Fitting a minibinder to a Burkholderiaceae protein

The target is a probable transcription regulator protein from Burkholderiaceae, or possibly one domain of it.

Target sequence: MGARRLRNTRGWKSSKRCTARGPRAGYAGSTMKPSTERSYAQRIARVVEAIVADPGAPHTVESLAAVAHLSPYHFHRIYRALTGESIAATVQRVRLARAAHRLTGASEPVSAVALEVGYDSPQAFARAFRGFAGVSPSAFHARQQSLSSARSGTSVPHVELIELPPIEVVCLRHDGPVATIGQTFRTLMRMLHTGQALPGTPERIGICCGDPEVRDTFRYYAAAAVPPARGLPSGSLEPARIEGGLYARHRLVGPYALIAPTFEALFGGWLPHSSYEPDDRPALERYRSPPSPPQQRDCVTDLLIPIRKD

Starting minibinder: SEEIEREWAELIRATPRLLADEDVTAEDVRRIIREFQEWDRRFGDRNWVLAAAAETQIRILRFLLRALEAQE

Predicted complex (target, then binder):
Amino acid sequence: MGARRLRNTRGWKSSKRCTARGPRAGYAGSTMKPSTERSYAQRIARVVEAIVADPGAPHTVESLAAVAHLSPYHFHRIYRALTGESIAATVQRVRLARAAHRLTGASEPVSAVALEVGYDSPQAFARAFRGFAGVSPSAFHARQQSLSSARSGTSVPHVELIELPPIEVVCLRHDGPVATIGQTFRTLMRMLHTGQALPGTPERIGICCGDPEVRDTFRYYAAAAVPPARGLPSGSLEPARIEGGLYARHRLVGPYALIAPTFEALFGGWLPHSSYEPDDRPALERYRSPPSPPQQRDCVTDLLIPIRKD
Amino acid sequence: SEEIEREWAELIRATPRLLADEDVTAEDVRRIIREFQEWDRRFGDRNWVLAAAAETQIRILRFLLRALEAQE
Repeated sequence: MGARRLRNTRGWKSSKRCTARGPRAGYAGSTMKPSTERSYAQRIARVVEAIVADPGAPHTVESLAAVAHLSPYHFHRIYRALTGESIAATVQRVRLARAAHRLTGASEPVSAVALEVGYDSPQAFARAFRGFAGVSPSAFHARQQSLSSARSGTSVPHVELIELPPIEVVCLRHDGPVATIGQTFRTLMRMLHTGQALPGTPERIGICCGDPEVRDTFRYYAAAAVPPARGLPSGSLEPARIEGGLYARHRLVGPYALIAPTFEALFGGWLPHSSYEPDDRPALERYRSPPSPPQQRDCVTDLLIPIRKD
Repeated sequence: SEEIEREWAELIRATPRLLADEDVTAEDVRRIIREFQEWDRRFGDRNWVLAAAAETQIRILRFLLRALEAQE
């Protein structure tokens, strides 16, 4: 199994989001005693536990302040000081995480999930969920249903063997959840156009380095197939070369949410029954449809796993 | 999933006991943070509600850690 272990959610916990933020001019310079700070930490932890226990409850500043045994005025200031975000932001993040979990099951309509997690309208839910997961709730649900089928079935994607020539690229490391990779590609294209005239829309390639099952080795790069040119914007853009070689290629037609489960089927279904071995080169996502994702069902993505004979 | 929730429950149950101890040190708090981080690495992809809670718990503990370190 190629260890496509729900990489979509791992991105929410990337080092960028776990990096401590510098102090803000709010609560700086506290003179509180450590015993007071331990008491506040315990009280705010209880609030988080209350939200987790029932994310869809009608949580208010007043009700959660009561859980903490604090006045509403002191509660929201203390909450922000300790957590770095508003109580509303925490409630929203937990509600959306619960919704994502519910959408992984063979469950009811998206509108029912929205109500269960505390949203008054499906439209407000869909907007918030897209910000959280990078795709619509319906697309997320479809991807998770496909993943469940791949794990239980022996369905094997169609594979064509190809010999890929070396490809010169310029790439930008993606930091964050898999669902936001499209934003990284948009940033890459903007930086390339600022730096030089391009003779059209370059091919977009996702470069998957490392192994998600091996701790701290997995990295993703958004790449454009262009020769490195003099005058590349300095900083984040890196020239690189995809070495090429033998690949097993599967053409995926459908939402980008299907990419991860299709890789799992290739690594877990096709590869073990093939006469090939995995190779150390990165896996590739070659985006064949237009760069901005319109309707997801028309997306075409070539998925390439590196292989060798032995 | 029983393993995921069981290990979370153990971590959440132990934390208030440790924080109520007036002898808690900065290293004790660092150890609890590492336990939340390790739980998240092992299980965060499989339970996103608890992963969101772990992130918030770590932020709370980091605030306390800074206060303890300032006394050093």

All structures and binding effects here are model predictions, and experiments might show something different.

The first round makes V49L+F63Y in the binder's third helix. V49 rests against target residues V52, A97 and R98, and F63 against the target's Y27, M32, E37, A81 and L82. With this pair, the binder's predicted hold loosens, and the starting design remains the parent, the best so far and the base for the next replacement. The variant has no reliable modelled placement. The larger leucine or the tyrosine's hydroxyl may fit poorly, but their effects cannot be separated.

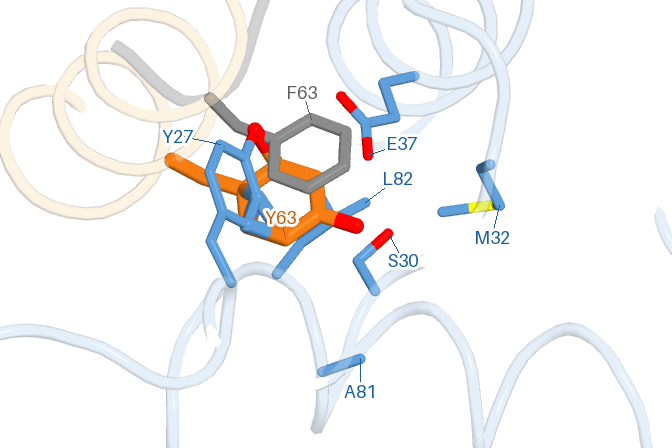
F63Y with target residues including Y27, M32, E37, A81 and L82; in close-ups the old side chain is gray, the new one orange and the target's residues blue. Here and below, any dashes link polar atoms that lie close in one sampled model; the text goes by what most predictions agree on, which may be fewer bonds.

Next is Q57Y, where the binder's third helix lays a glutamine against target A45. The prediction is enhanced binding, and this becomes the parent. The tyrosine reaches target V48 as well as A45, so its ring probably covers this nonpolar patch better than a flexible amide does. As the binder shifts, its L68 meets target P34 and its F63 leaves target M32.

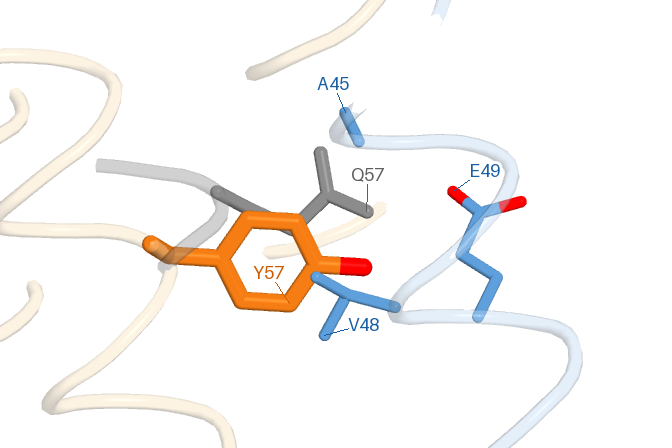
Q57Y beside target residues A45, V48 and E49.

Round three tries V24P in the loop after the binder's first helix, where valine only grazes target R38. Swapping in proline is expected to leave a weaker binder, so the parent stays. Proline settles against target R38, and binder D21 gains a backbone hydrogen bond to that arginine, while binder L64 loses touch with target E37. These contacts do not clearly explain the decline.

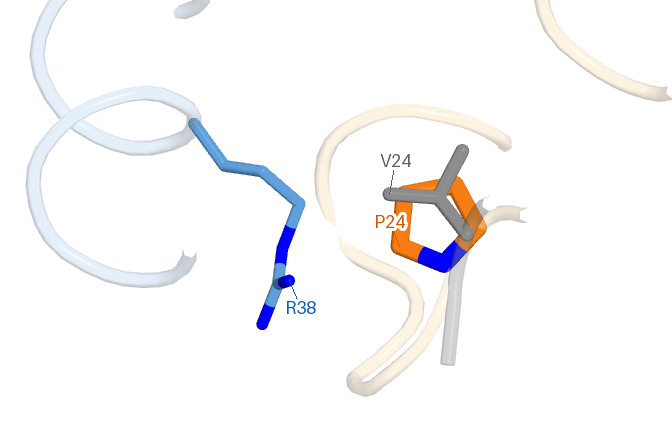
V24P beside target residue R38.

Round four combines D45E+A67R. In the binder's second helix, D45 has no steady partner on the target; in the third, A67 touches target E37. In the model, the pair appears to boost binding, and both replacements are carried forward. R67 keeps the contact with target E37 and adds a salt bridge to it, whereas E45 merely brushes target V178. Binder A52 also gains a backbone hydrogen bond to target R93. The new charge pair is a plausible explanation, though neither replacement is tested alone.

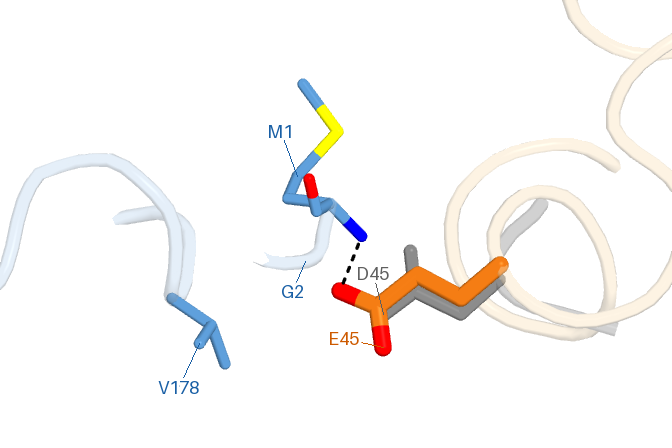
D45E with target residues M1, G2 and V178.

Round five makes F63R in the binder, whose phenylalanine now lies against the target's E37, A81 and L82. The replacement appears highly detrimental to predicted binding and is dropped. No dependable bound arrangement emerges. Arginine might seem a match for target E37, but it probably puts a charge against the nonpolar A81 and L82 while removing the ring that covered them.

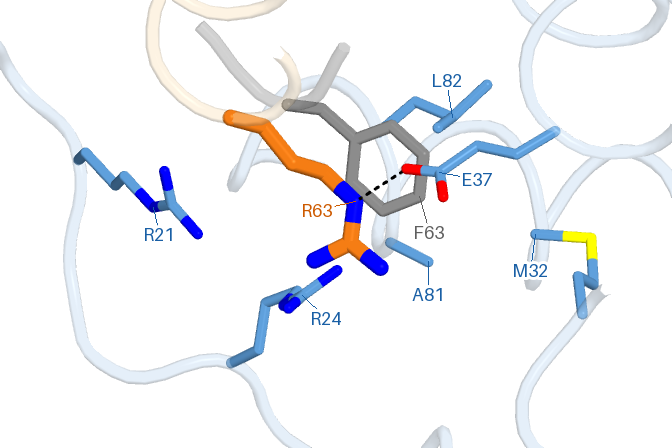
F63R with target residues R21, R24, M32, E37, A81 and L82.

Round six pairs W48F+T56H in the binder's third helix. W48 sits on the target's A97, A100 and F140, while T56 touches target V48 and hydrogen bonds to target R93. For computed binding, the pair is detrimental, and the parent stands. Both new residues keep those partners. F48 adds target H101, and H56 adds packing with the target's T83 and T90 and hydrogen bonds to its E85 and T90. However, binder I12, A52 and Y57 lose their respective contacts with target E49, R93 and V48. Those losses may outweigh the gains, but neither replacement can be singled out.

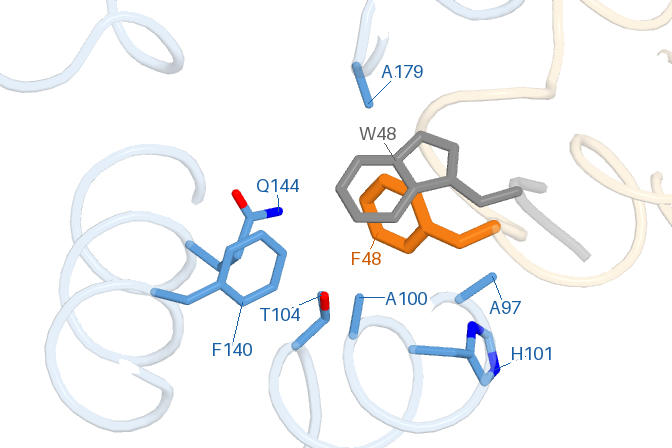
W48F among target residues including A97, A100, H101 and F140.

Round seven makes T56Q alone, replacing the same binder threonine next to target V48 and R93. The modelled hold is essentially unchanged, so threonine stays. Glutamine keeps both partners and adds hydrogen bonds to the target's Y79 and T90, but binder A52, Y57 and I60 lose contacts with target R93, V48 and T83, respectively. The longer side chain seems to gain its contacts at its neighbors' expense.

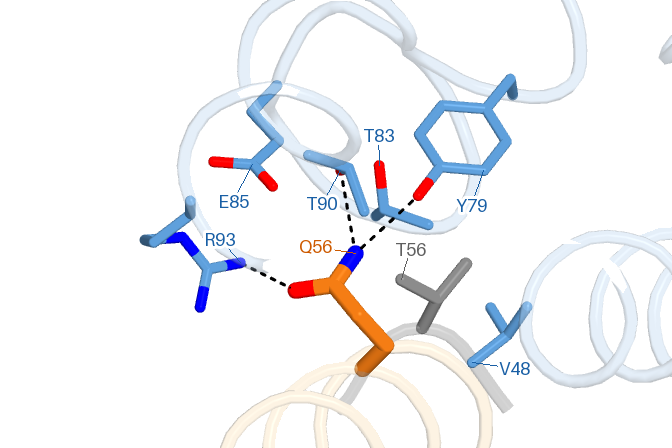
T56Q with target residues V48, Y79, T83, E85, T90 and R93.

Round eight tries F63I, at the binder ring that covers target E37, A81 and L82. The prediction is sharply reduced binding, and the parent keeps phenylalanine. The model cannot place this variant with any certainty. Isoleucine is nonpolar too, so greasiness alone seems insufficient: a short, branched side chain probably lacks the reach and flat face this spot favors.

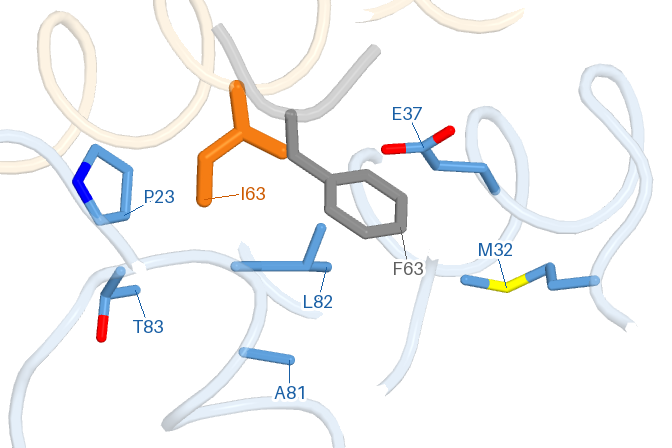
F63I with target residues P23, M32, E37, A81, L82 and T83.

Round nine makes P16F in the binder's first helix, where the proline has a backbone hydrogen bond to target Q42. Swapping in phenylalanine is predicted to give a far stronger binder, which becomes the parent. The ring lies across the target's Q42, A45, R46 and E49, and binder D21 gains a backbone hydrogen bond to target R38. The ring likely buries the alanine and the carbon-rich stems of its polar neighbors. Removing proline may also steady the binder's helix.

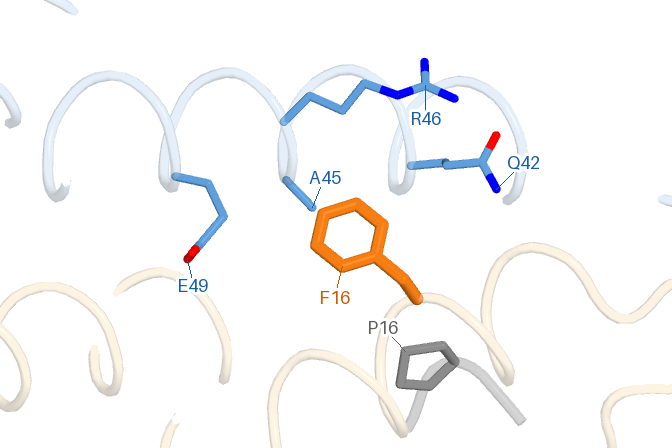
P16F beside target residues Q42, A45, R46 and E49.

Round ten is R42K, at a position in the binder's second helix with no lasting target contact. By the calculation it appears neutral, and it is not kept. Lysine finds no steady partner either, although binder Q71 now touches target P34. Keeping the same charge away from the interface probably changes little.

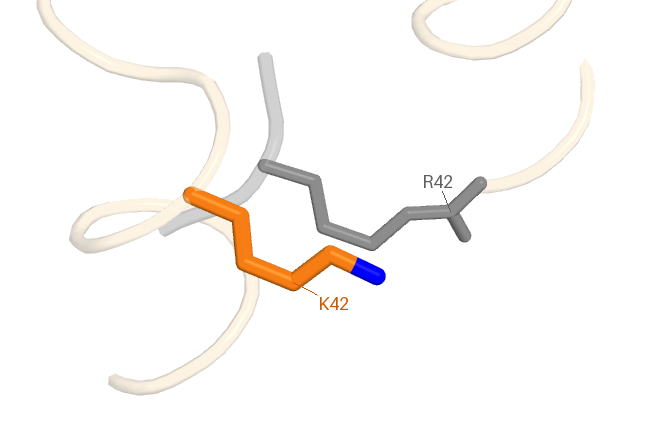
R42K, with no target residue close enough to be drawn.

Round eleven makes W8Y in the binder's first helix, where tryptophan just skims target E49. The replacement appears inconsequential for predicted binding, and the parent is retained. Tyrosine hydrogen bonds to target E49, and binder V49 picks up target A97. The new bond may do little more than replace bonds to water.

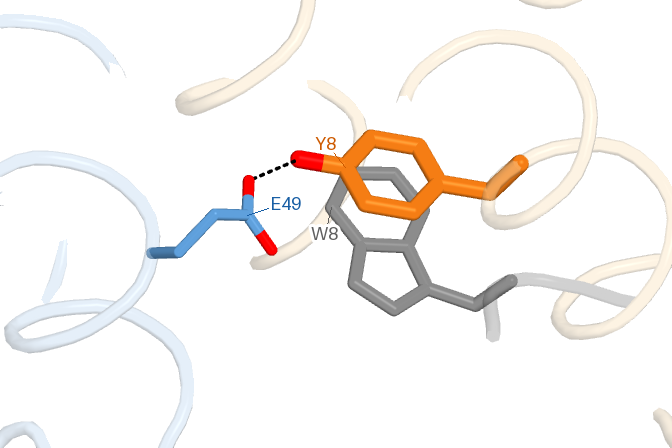
W8Y beside target residue E49.

Round twelve tries Y57D. In the parent, this binder tyrosine lies against the target's A45, V48 and E49, hydrogen bonding to E49 and to the backbone of A45. For modelled binding, the replacement is severely detrimental, so tyrosine stays. There is no trustworthy pose to inspect, but aspartate presumably gives up the ring's coverage and brings a negative charge close to target E49.

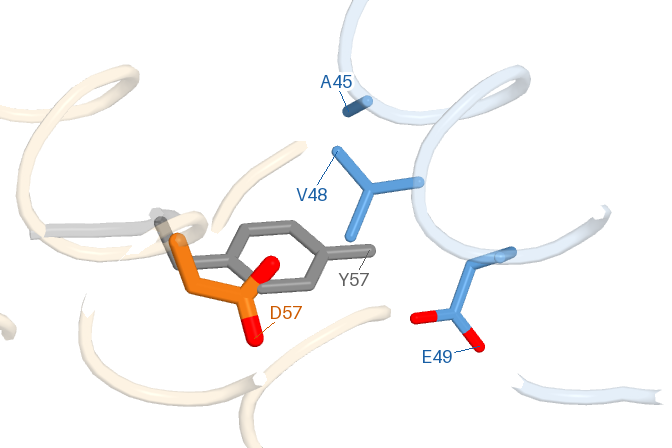
Y57D laid onto the earlier design's pose, with target residues A45, V48 and E49.

Round thirteen revisits V24P on a parent that has since acquired P16F+D45E+A67R. The loop valine still only grazes target R38. With proline, the predicted hold is about the same, and valine is kept. Proline again rests on target R38, and binder E22 gains a backbone hydrogen bond to that arginine as binder L19 loses its own. This may be an even trade, and the contrast with round three suggests that a replacement's effect depends on the rest of the binder.

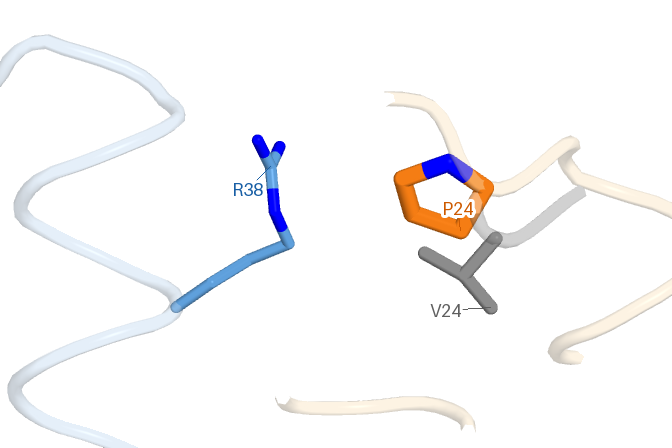
V24P with target residue R38.

Round fourteen is R62K, at a position in the binder's third helix that does not consistently touch the target. The prediction is no real change in binding, so the parent stands. Lysine also lacks a steady partner, which probably explains the result. Binder W48 and Q71 pick up target A97 and P34, respectively, without evident benefit.

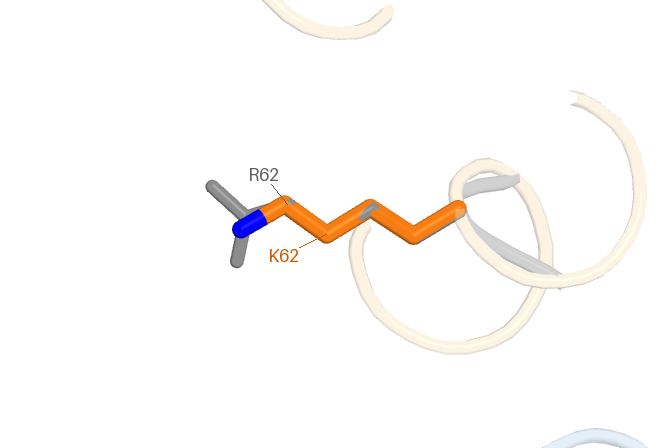
R62K, with the old binder laid onto the new pose and no target residue close enough to be drawn.

Round fifteen makes Q37G in the binder's second helix, where glutamine has no stable target contact. Swapping in glycine is expected to leave an equally good binder, and it is not adopted. The glycine lightly brushes the target's G176 and P177. Glycine often destabilizes helices, but no net cost shows at this peripheral position.

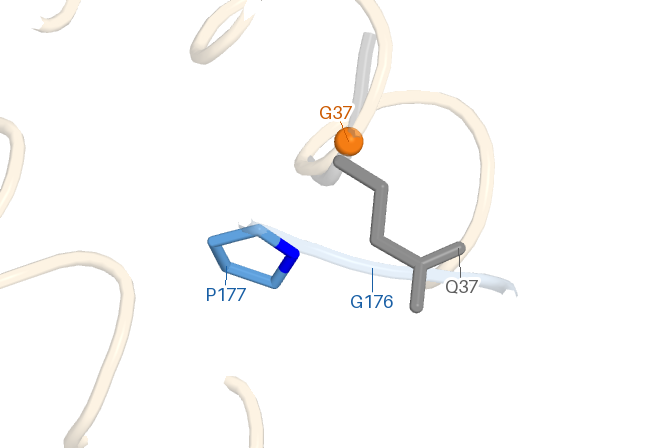
Q37G, with the old binder laid onto the new pose, near target residues G176 and P177.

The best design overall carries P16F+D45E+Q57Y+A67R. It is predicted to bind far better than the start, with a confidently modelled interface.

Final minibinder: SEEIEREWAELIRATFRLLADEDVTAEDVRRIIREFQEWDRRFGERNWVLAAAAETYIRILRFLLRRLEAQE

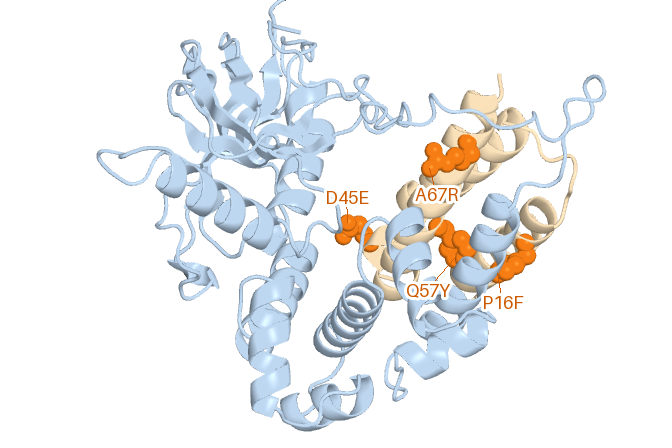
The whole final complex, with the target pale blue, the binder pale orange and side chains that differ from the start as orange spheres.

Against this target, the predictions favor aromatic rings at binder positions 16, 57 and 63. Phenylalanine at 16 and tyrosine at 57 cover the target helix around A45 and E49, while phenylalanine at 63 covers the target's E37, A81 and L82. Arginine at binder position 67 complements target E37, though its predicted benefit is seen only together with D45E.

Around these, the modelled interface uses nonpolar binder side chains: W48 on target A100 and F140, and I60 on target A41, I44 and T83. Binder E55 and R59 form salt bridges with target R93 and E85, respectively, and binder L19 and D21 make backbone hydrogen bonds to target R38. None of these is replaced on its own, so their importance is inferred from contacts. At binder position 56, compact threonine serves as well as glutamine.

The predictions argue most strongly against arginine or isoleucine at binder position 63 and aspartate at 57. They also disfavor the pairs V49L+F63Y and W48F+T56H, and find proline at 24 neutral at best. Conservative replacements away from the interface bring no predicted gain, and extra hydrogen bonds need not help, especially when neighboring contacts are lost along the way.